# Fitting a nanobody to an acidic helix on PaaD

How does a protein grip a surface where charged and oily groups sit side by side? Covering a carboxylate strips away its water, a cost that polar partners must repay, while nonpolar neighbours call for a close fit. This site on the thioesterase PaaD, a phenylacetic acid degradation protein from Nitriliruptoria, poses that problem along a helical stretch with a loop nearby.

The target sequence is: MDTPPPIESRPTFPDDLADVRADLHELFVATPMYATMGISLDRWGPGWAQLSMAPTAATGNLAGSVHGGAAFTLADAAFEVACNSWGRLAVALETTCHYHRPLEIGRVARADGWEVSRGGRTATYRLQVTDDDGTVLISYLALAYRTSRYHVDVDRLPEGWG

The starting nanobody is: EVQLLESGGGEVQPGGSLRLSCAASGFTLSDSLTSWYRQAPGKQREWVSVISRGGITNYAESVKGRFTISRDNAKNTLYLQMSSLRAEDTAVYYCAKADIYDGVIKSKYWGQGTLVTVKP

This is the structural model for those sequences.
Amino acid sequence: MDTPPPIESRPTFPDDLADVRADLHELFVATPMYATMGISLDRWGPGWAQLSMAPTAATGNLAGSVHGGAAFTLADAAFEVACNSWGRLAVALETTCHYHRPLEIGRVARADGWEVSRGGRTATYRLQVTDDDGTVLISYLALAYRTSRYHVDVDRLPEGWG
Amino acid sequence: EVQLLESGGGEVQPGGSLRLSCAASGFTLSDSLTSWYRQAPGKQREWVSVISRGGITNYAESVKGRFTISRDNAKNTLYLQMSSLRAEDTAVYYCAKADIYDGVIKSKYWGQGTLVTVKP
């Protein structure tokens, strides 16, 4: 629960939902914030996402390291993909971000987010941001509100999906 | 009626360049989320690139730095500029438009495809 689940244990899209996944992927990677921050969507599936960023000097804080807001944005982007990955529009209700160590300009930081619990109207996600050595830089807990709206036609989703 | 017509495919040597075109009718490109996909023989169709309404572009990792998506709004035409072509880029290339109604992606419109062959 406190550590990322193994990748092979994570949910995947069944083959008959490949077109739904492709549509969602296009939506995610066209997000303007990802382009602005240099965020890459590396892997994702139902309820989870892995993203990465190599921060540039443009994200510097007054001390010359990566601004806490840029670090937050990477974690929040992973949350955004994870909670919207089922195709249902979900929005942030509450987040808690703990900064253990700064991100470093020019070093790849990796966000890994996974679903802890999903109900009818809310879902809980945990996320970690690590450096390329695997050191935890950020811990992030998020509560998503699951709206009644969908990114894809609900008729394209099987009964009981998400 | 939405139509997408790809052109510009052909045979090319490794390291060469091609520009694919996708003439769009029945909708305005700049109001849409449009993309390129490709399908190599015996493989599943894979996403290559996307351009959003606001002009945000993104690319599959395998083509970053070599392919550029763009559009000409006056001609209502989507482009894929391909350079540094490799044998693994051999595929039928498709342009696609998300069919979005009230913020919901209903389906996708596809062109007929254009074949790109990178010779050994």

Residues are numbered sequentially along each chain, without an antibody numbering scheme. All structures and binding effects here come from computer prediction, not laboratory measurement.

At the start, the binder's Ser35, Tyr37 and Lys108 make polar contacts with target Glu26. Its CDR2 loop lies by target Val29 to Ala35, and CDR3 pairs with the backbone around target His151. Each candidate makes a few swaps in the parent, the best design so far.

## CDR2 and the helical face

Would I56N/N58S/A98M be preferred over the starting design? Binder Ile56 rests on target Ala30, Pro32 and Ala35, Asn58 hydrogen-bonds to the target's Val29 backbone, and Ala98 in CDR3 has no steady partner. Yes, it is predicted to bind better, and it becomes the parent. Asn56 takes over the Val29 bond, Ser58 bonds to target His25, and Met98 lies against target Asp23, Glu26 and Leu27. Rearranged hydrogen bonds and a filled gap may both contribute.

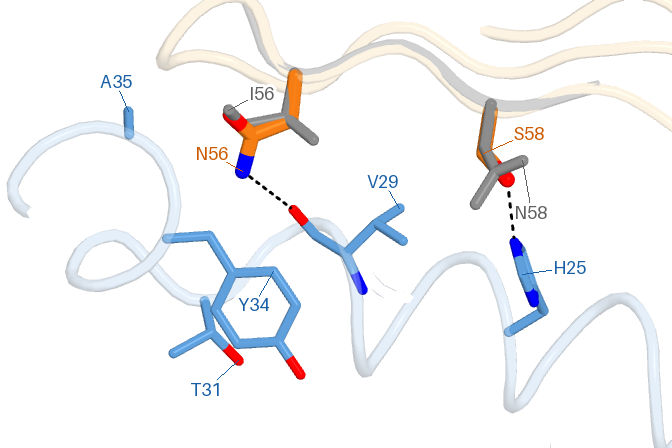
I56N and N58S near target His25 and Val29, with the old binder laid onto the new pose, old side chains gray, new ones orange and target residues blue. Here and below, any dashes link polar atoms that lie close in one sampled model; the text goes by what most predictions agree on, which may be fewer bonds.

Is L33M/G103Y likely to hurt the interaction? Leu33 in CDR1 touches target Glu26 and Ala30, while the backbone of Gly103 in CDR3 bonds to target His151. Yes, predicted binding falls sharply. The new residues keep those contacts, so the contacts leave the loss unexplained.

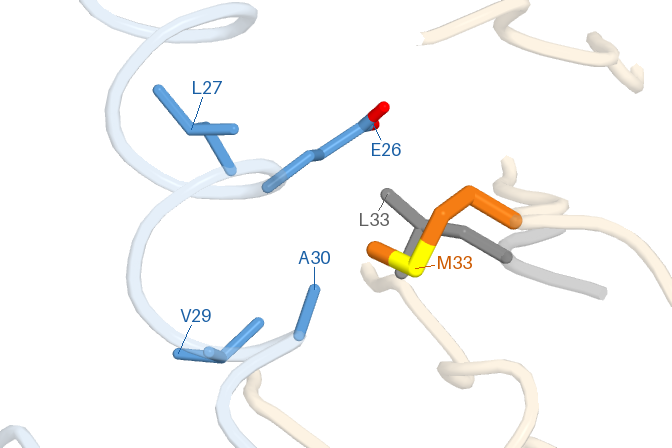
L33M beside target Glu26 and Ala30.

Is the binder improved by N56G/M98A, which replaces the asparagine bonded to target Val29 and the methionine over Asp23, Glu26 and Leu27? It appears not; modelled binding is much worse. Gly56 has no stable contact and Ala98 only grazes Glu26, suggesting that at least one of the removed side chains matters.

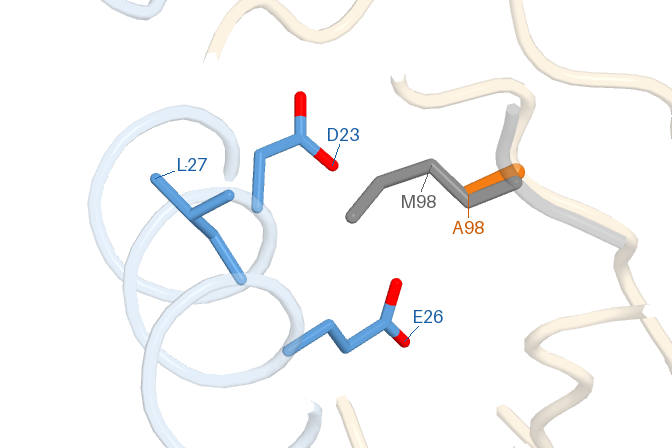
M98A beside target Asp23, Glu26 and Leu27.

Would S35H/N56L/M98N engage the target better than the parent? Ser35 in CDR1 bonds to target Glu26, Met98 covers that same glutamate, and Asn56 holds the target's Val29 backbone. No, the parent is predicted to bind far better. The candidate cannot be placed reliably, so crowding of Glu26 by histidine is only a guess.

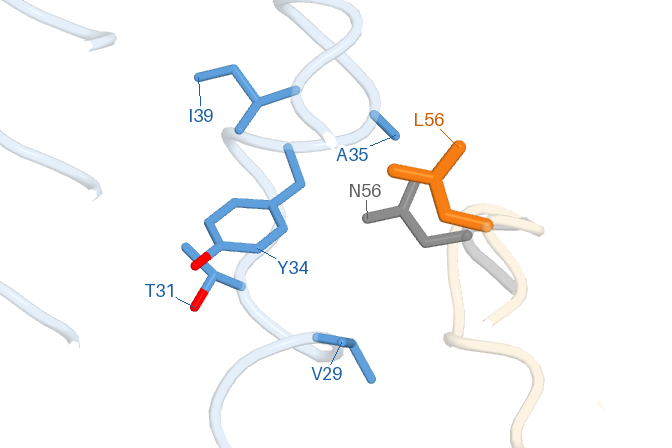
N56L, laid onto the parent's pose, near target Val29, Tyr34 and Ala35.

Should we expect N56M/G103L/I105L to hurt? Besides Asn56 at target Val29, it changes two CDR3 residues whose backbones bond to target His151, with Ile105 also touching target Asp23. Yes, the predicted loss is large. Both leucines keep those contacts, and Leu103 adds target Leu89. Met56 lies against target Tyr34 and Ala35 without the Val29 bond, and binder Trp47 loses its bond to target Glu26. Extra packing may be a poor trade for hydrogen bonds.

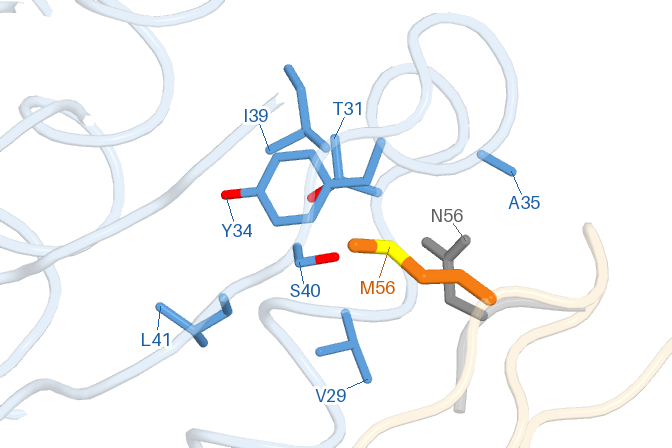
N56M near target Val29, Tyr34 and Ala35.

## CDR3, the target loop and the acidic pair

Does D102G/V104I improve the binder? In CDR3, Asp102 makes a salt bridge and a backbone hydrogen bond to target Arg149, while Val104 skims target Arg149 to His151. It appears so; predicted binding improves, and both swaps carry forward. The new residues only brush the target, though binder Val50 gains contact with target Val29. These contacts hardly explain the gain, but glycine may let the loop settle more comfortably.

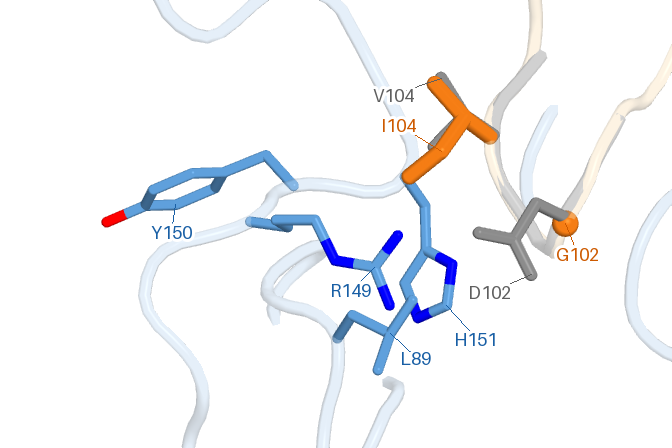
D102G and V104I near target Leu89, Arg149, Tyr150 and His151.

Would L33Y/M98R be preferred over this parent? Binder Leu33 sits against target Glu26 and Ala30, and Met98 against Asp23 and Glu26. No, the parent is expected to bind much better. Arg98 forms salt bridges with both acids, but binder Lys108 loses its bridge to Glu26 and sits near the target's positive Arg156. Tyr33 keeps only Ala30. The arginine may compete with an existing partner, although the tyrosine could also be responsible.

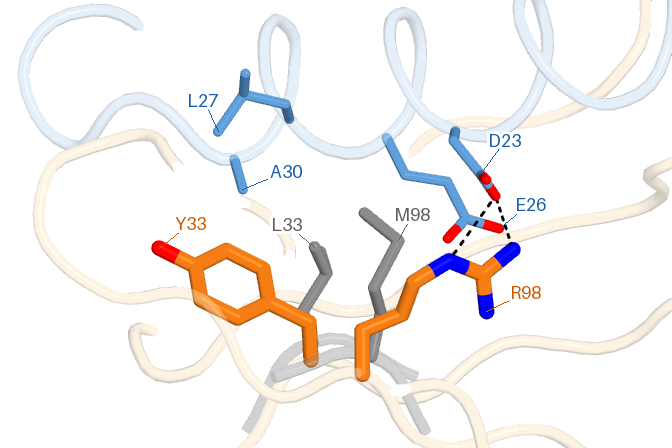
M98R and L33Y beside target Asp23, Glu26 and Ala30.

## The backbone at target Val29 and His151

Is N56G/S58N/I104V likely to weaken the interaction? Binder Asn56 now bonds to the target backbone at both Val29 and Ala35, Ser58 bonds to target His25, and Ile104 brushes the target loop. Yes, the modelled interaction suffers badly. Asn58 picks up the Val29 bond, but the His25 and Ala35 bonds disappear, and the binder's framework residues Tyr37 and Trp47 leave target Ala22. The disturbance seems to spread beyond CDR2.

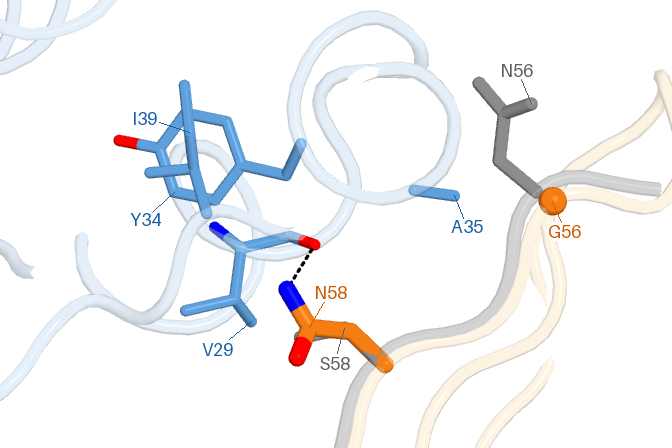
N56G and S58N near target Val29 and Ala35, with the old binder laid onto the new pose.

Is the binder improved by N56L/G102R/I104V? Asn56 holds the target's Val29 and Ala35 backbone, while binder Gly102 and Ile104 lie loosely by target Arg149. Apparently not; computed binding worsens greatly. Arg102 and Val104 remain peripheral, and Leu56 touches target Val29 and Tyr34. Leucine's side chain cannot donate hydrogen bonds, which plausibly contributes.

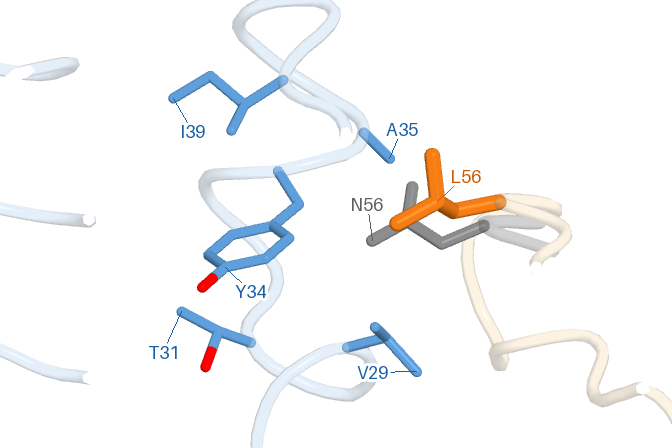
N56L beside target Val29, Tyr34 and Ala35.

Would L33N/I105K be favored over the parent? Binder Leu33 covers target Glu26 and Ala30, and Ile105 leans on target Asp23 while pairing with the His151 backbone. No, the prediction strongly favors the parent. No dependable pose emerges, perhaps because two nonpolar contacts turn polar at once.

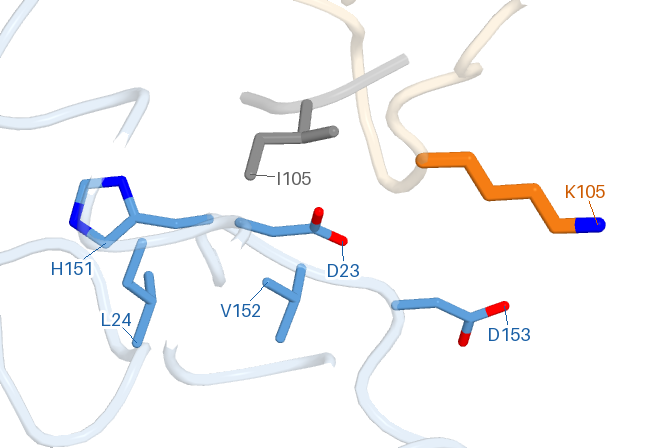
I105K, laid onto the parent's pose, near target Asp23 and His151.

## The rim and centre of the helical patch

Is G54E/I100Y/S107K likely to hurt? Gly54 in CDR2 only just reaches target Ala35; in CDR3, Ile100 rests on target Leu27 and Ser107 has no lasting contact. No, it is predicted to help, and all three swaps join the parent. Glu54 lies against target Pro32 and Ala35, Tyr100 keeps Leu27, and Lys107 finds no steady partner. Glutamate's methylene groups may supply packing that glycine cannot, though its share of the gain is not isolated.

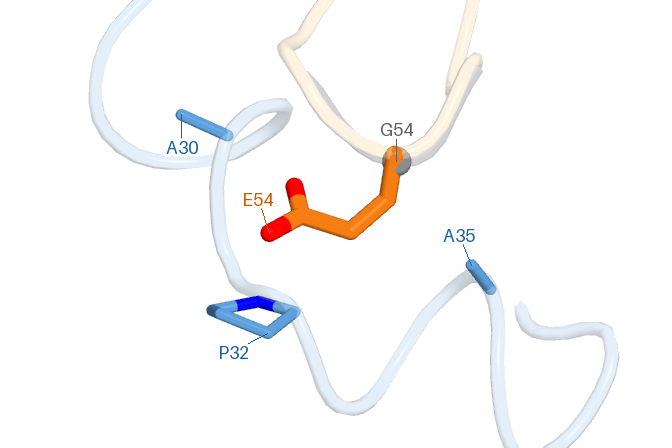
G54E beside target Ala30, Pro32 and Ala35.

Does N56H/K108N make a better binder? Asn56 now bonds to the target backbone at Val29, Thr31 and Ala35, and Lys108 in CDR3 bridges target Asp23 and Glu26. It seems not; predicted binding drops steeply. The complex is too uncertain to inspect, but disrupting two polar anchors together is a plausible cause.

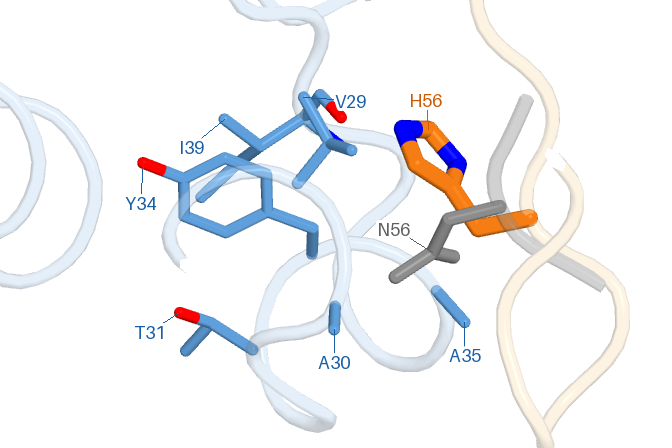
N56H near target Val29, Thr31 and Ala35.

Would V50P/N56S/Y100T be preferred for engaging the target? Val50 in CDR2 touches target Glu26 and Val29, Asn56 holds the target backbone, and Tyr100 meets target Leu27. No, the parent is computed to bind far better. Pro50 and Thr100 keep their contacts, but Ser56 scarcely reaches the target, and binder Trp47 loses its Glu26 bond. Serine is polar but probably too short to stand in for asparagine.

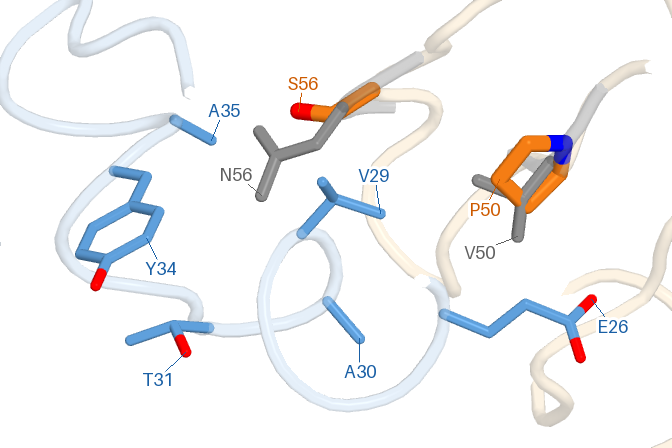
N56S and V50P near target Glu26, Val29 and Ala35.

Might N56P/Y100L/G103R harm the interaction? The outgoing residues meet the target at the backbone around Val29, at Leu27 and at His151, respectively. Yes, the expected harm is large. Leu100 keeps Leu27 and Arg103 adds hydrogen bonds to target Leu27 and Thr31, but Pro56 merely touches target Ala35. Binder Tyr37, Val50 and Glu54 each lose packing, which suggests a poorer overall fit despite the new bonds.

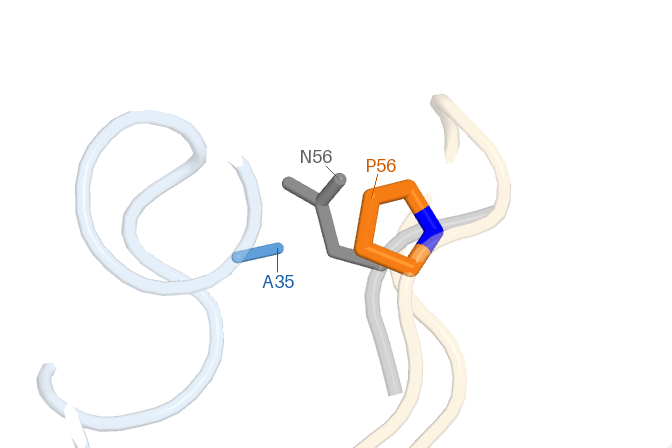
N56P beside target Ala35, with the old binder laid onto the new pose.

## Target His25 and the surrounding contacts

Is the binder improved by S58E/I104F/I105W? Ser58 bonds to target His25, Ile104 now rests on target Arg149, and Ile105 meets target Asp23 and His151. It appears not; modelled binding is far weaker. There is no trustworthy pose, though three larger side chains may simply not fit.

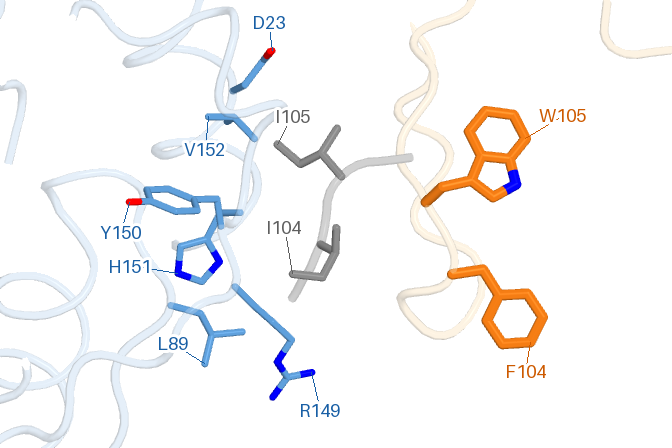
I104F and I105W, laid onto the parent's pose, near target Asp23, Arg149 and His151.

Would E54S/S58N be preferred over the parent? Binder Glu54 covers target Pro32 and Ala35, and Ser58 contacts target His25 and Val29. No, the parent has a wide predicted advantage. The binder shifts, Ser54 makes no steady contact, and Asn58 bonds to the Val29 backbone instead of His25. As with the earlier S58N candidate, the framework leaves target Ala22 and binder Trp47 loses its bond to target Glu26. The repetition suggests that Asn58 draws the binder into a less favorable position.

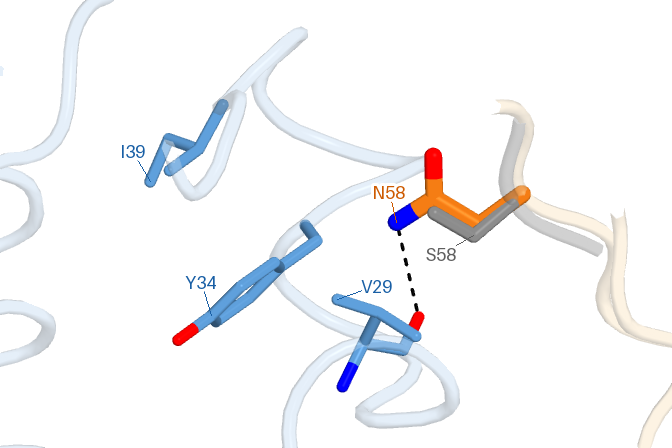
S58N near target Val29, Tyr34 and Ile39, with the old binder laid onto the new pose.

Is V50R/I104L/I105H likely to hurt? Binder Val50 sits against target Glu26 and Val29, while the two isoleucines rest on target Arg149 and Asp23. Yes, predicted binding is much poorer. The binder cannot be positioned with confidence; arginine may be too large for the valine's central spot, but the CDR3 swaps could matter too.

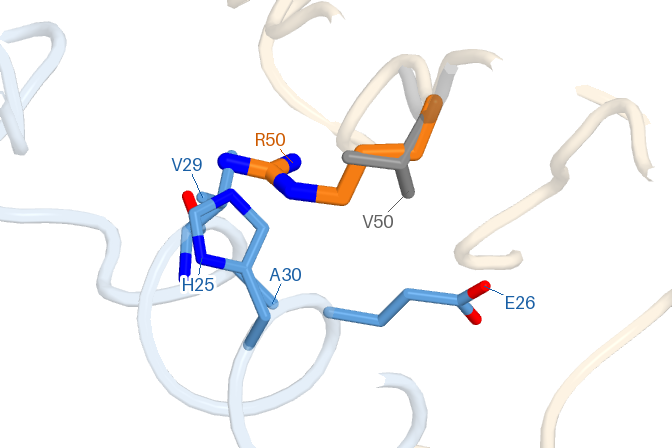
V50R, laid onto the parent's pose, near target His25, Glu26 and Val29.

## The whole interface

The best design combines I56N/N58S/A98M, D102G/V104I and G54E/I100Y/S107K. Its interface is confidently modelled, and it is predicted to bind far better than the start.

Its sequence is: EVQLLESGGGEVQPGGSLRLSCAASGFTLSDSLTSWYRQAPGKQREWVSVISREGNTSYAESVKGRFTISRDNAKNTLYLQMSSLRAEDTAVYYCAKMDYYGGIIKKKYWGQGTLVTVKP

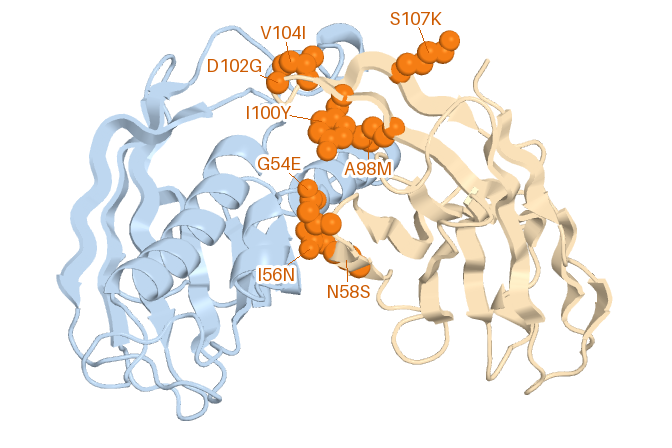
The final complex, with the target pale blue, the binder pale orange and side chains that differ from the start as orange spheres.

What does this target want? The predictions favor surrounding its Glu26 with hydrogen bonds from binder Ser35, Tyr37 and Trp47, while Lys108 bridges that glutamate and target Asp23. Around this polar centre, they favor nonpolar packing from binder Leu33, Val50, Met98 and Ile105, with Tyr100 on target Leu27. The target loop is held mainly through backbone bonds from binder Gly103 and Ile105 to its His151.

In CDR2, the favored arrangement is an asparagine at 56 that reaches the target backbone, a small serine at 58 for target His25, and enough side chain at 54 to cover target Pro32 and Ala35. Every candidate that replaces Asn56 fares far worse in the predictions, although each also carries other swaps.

With the same caveat, the predictions argue against asparagine at binder position 58, bulk at 103, and replacing Leu33, Val50, Met98 or Ile105. They also discourage chasing salt bridges: one improved candidate gives up its bridge to target Arg149, while a much poorer one adds bridges to the acidic pair.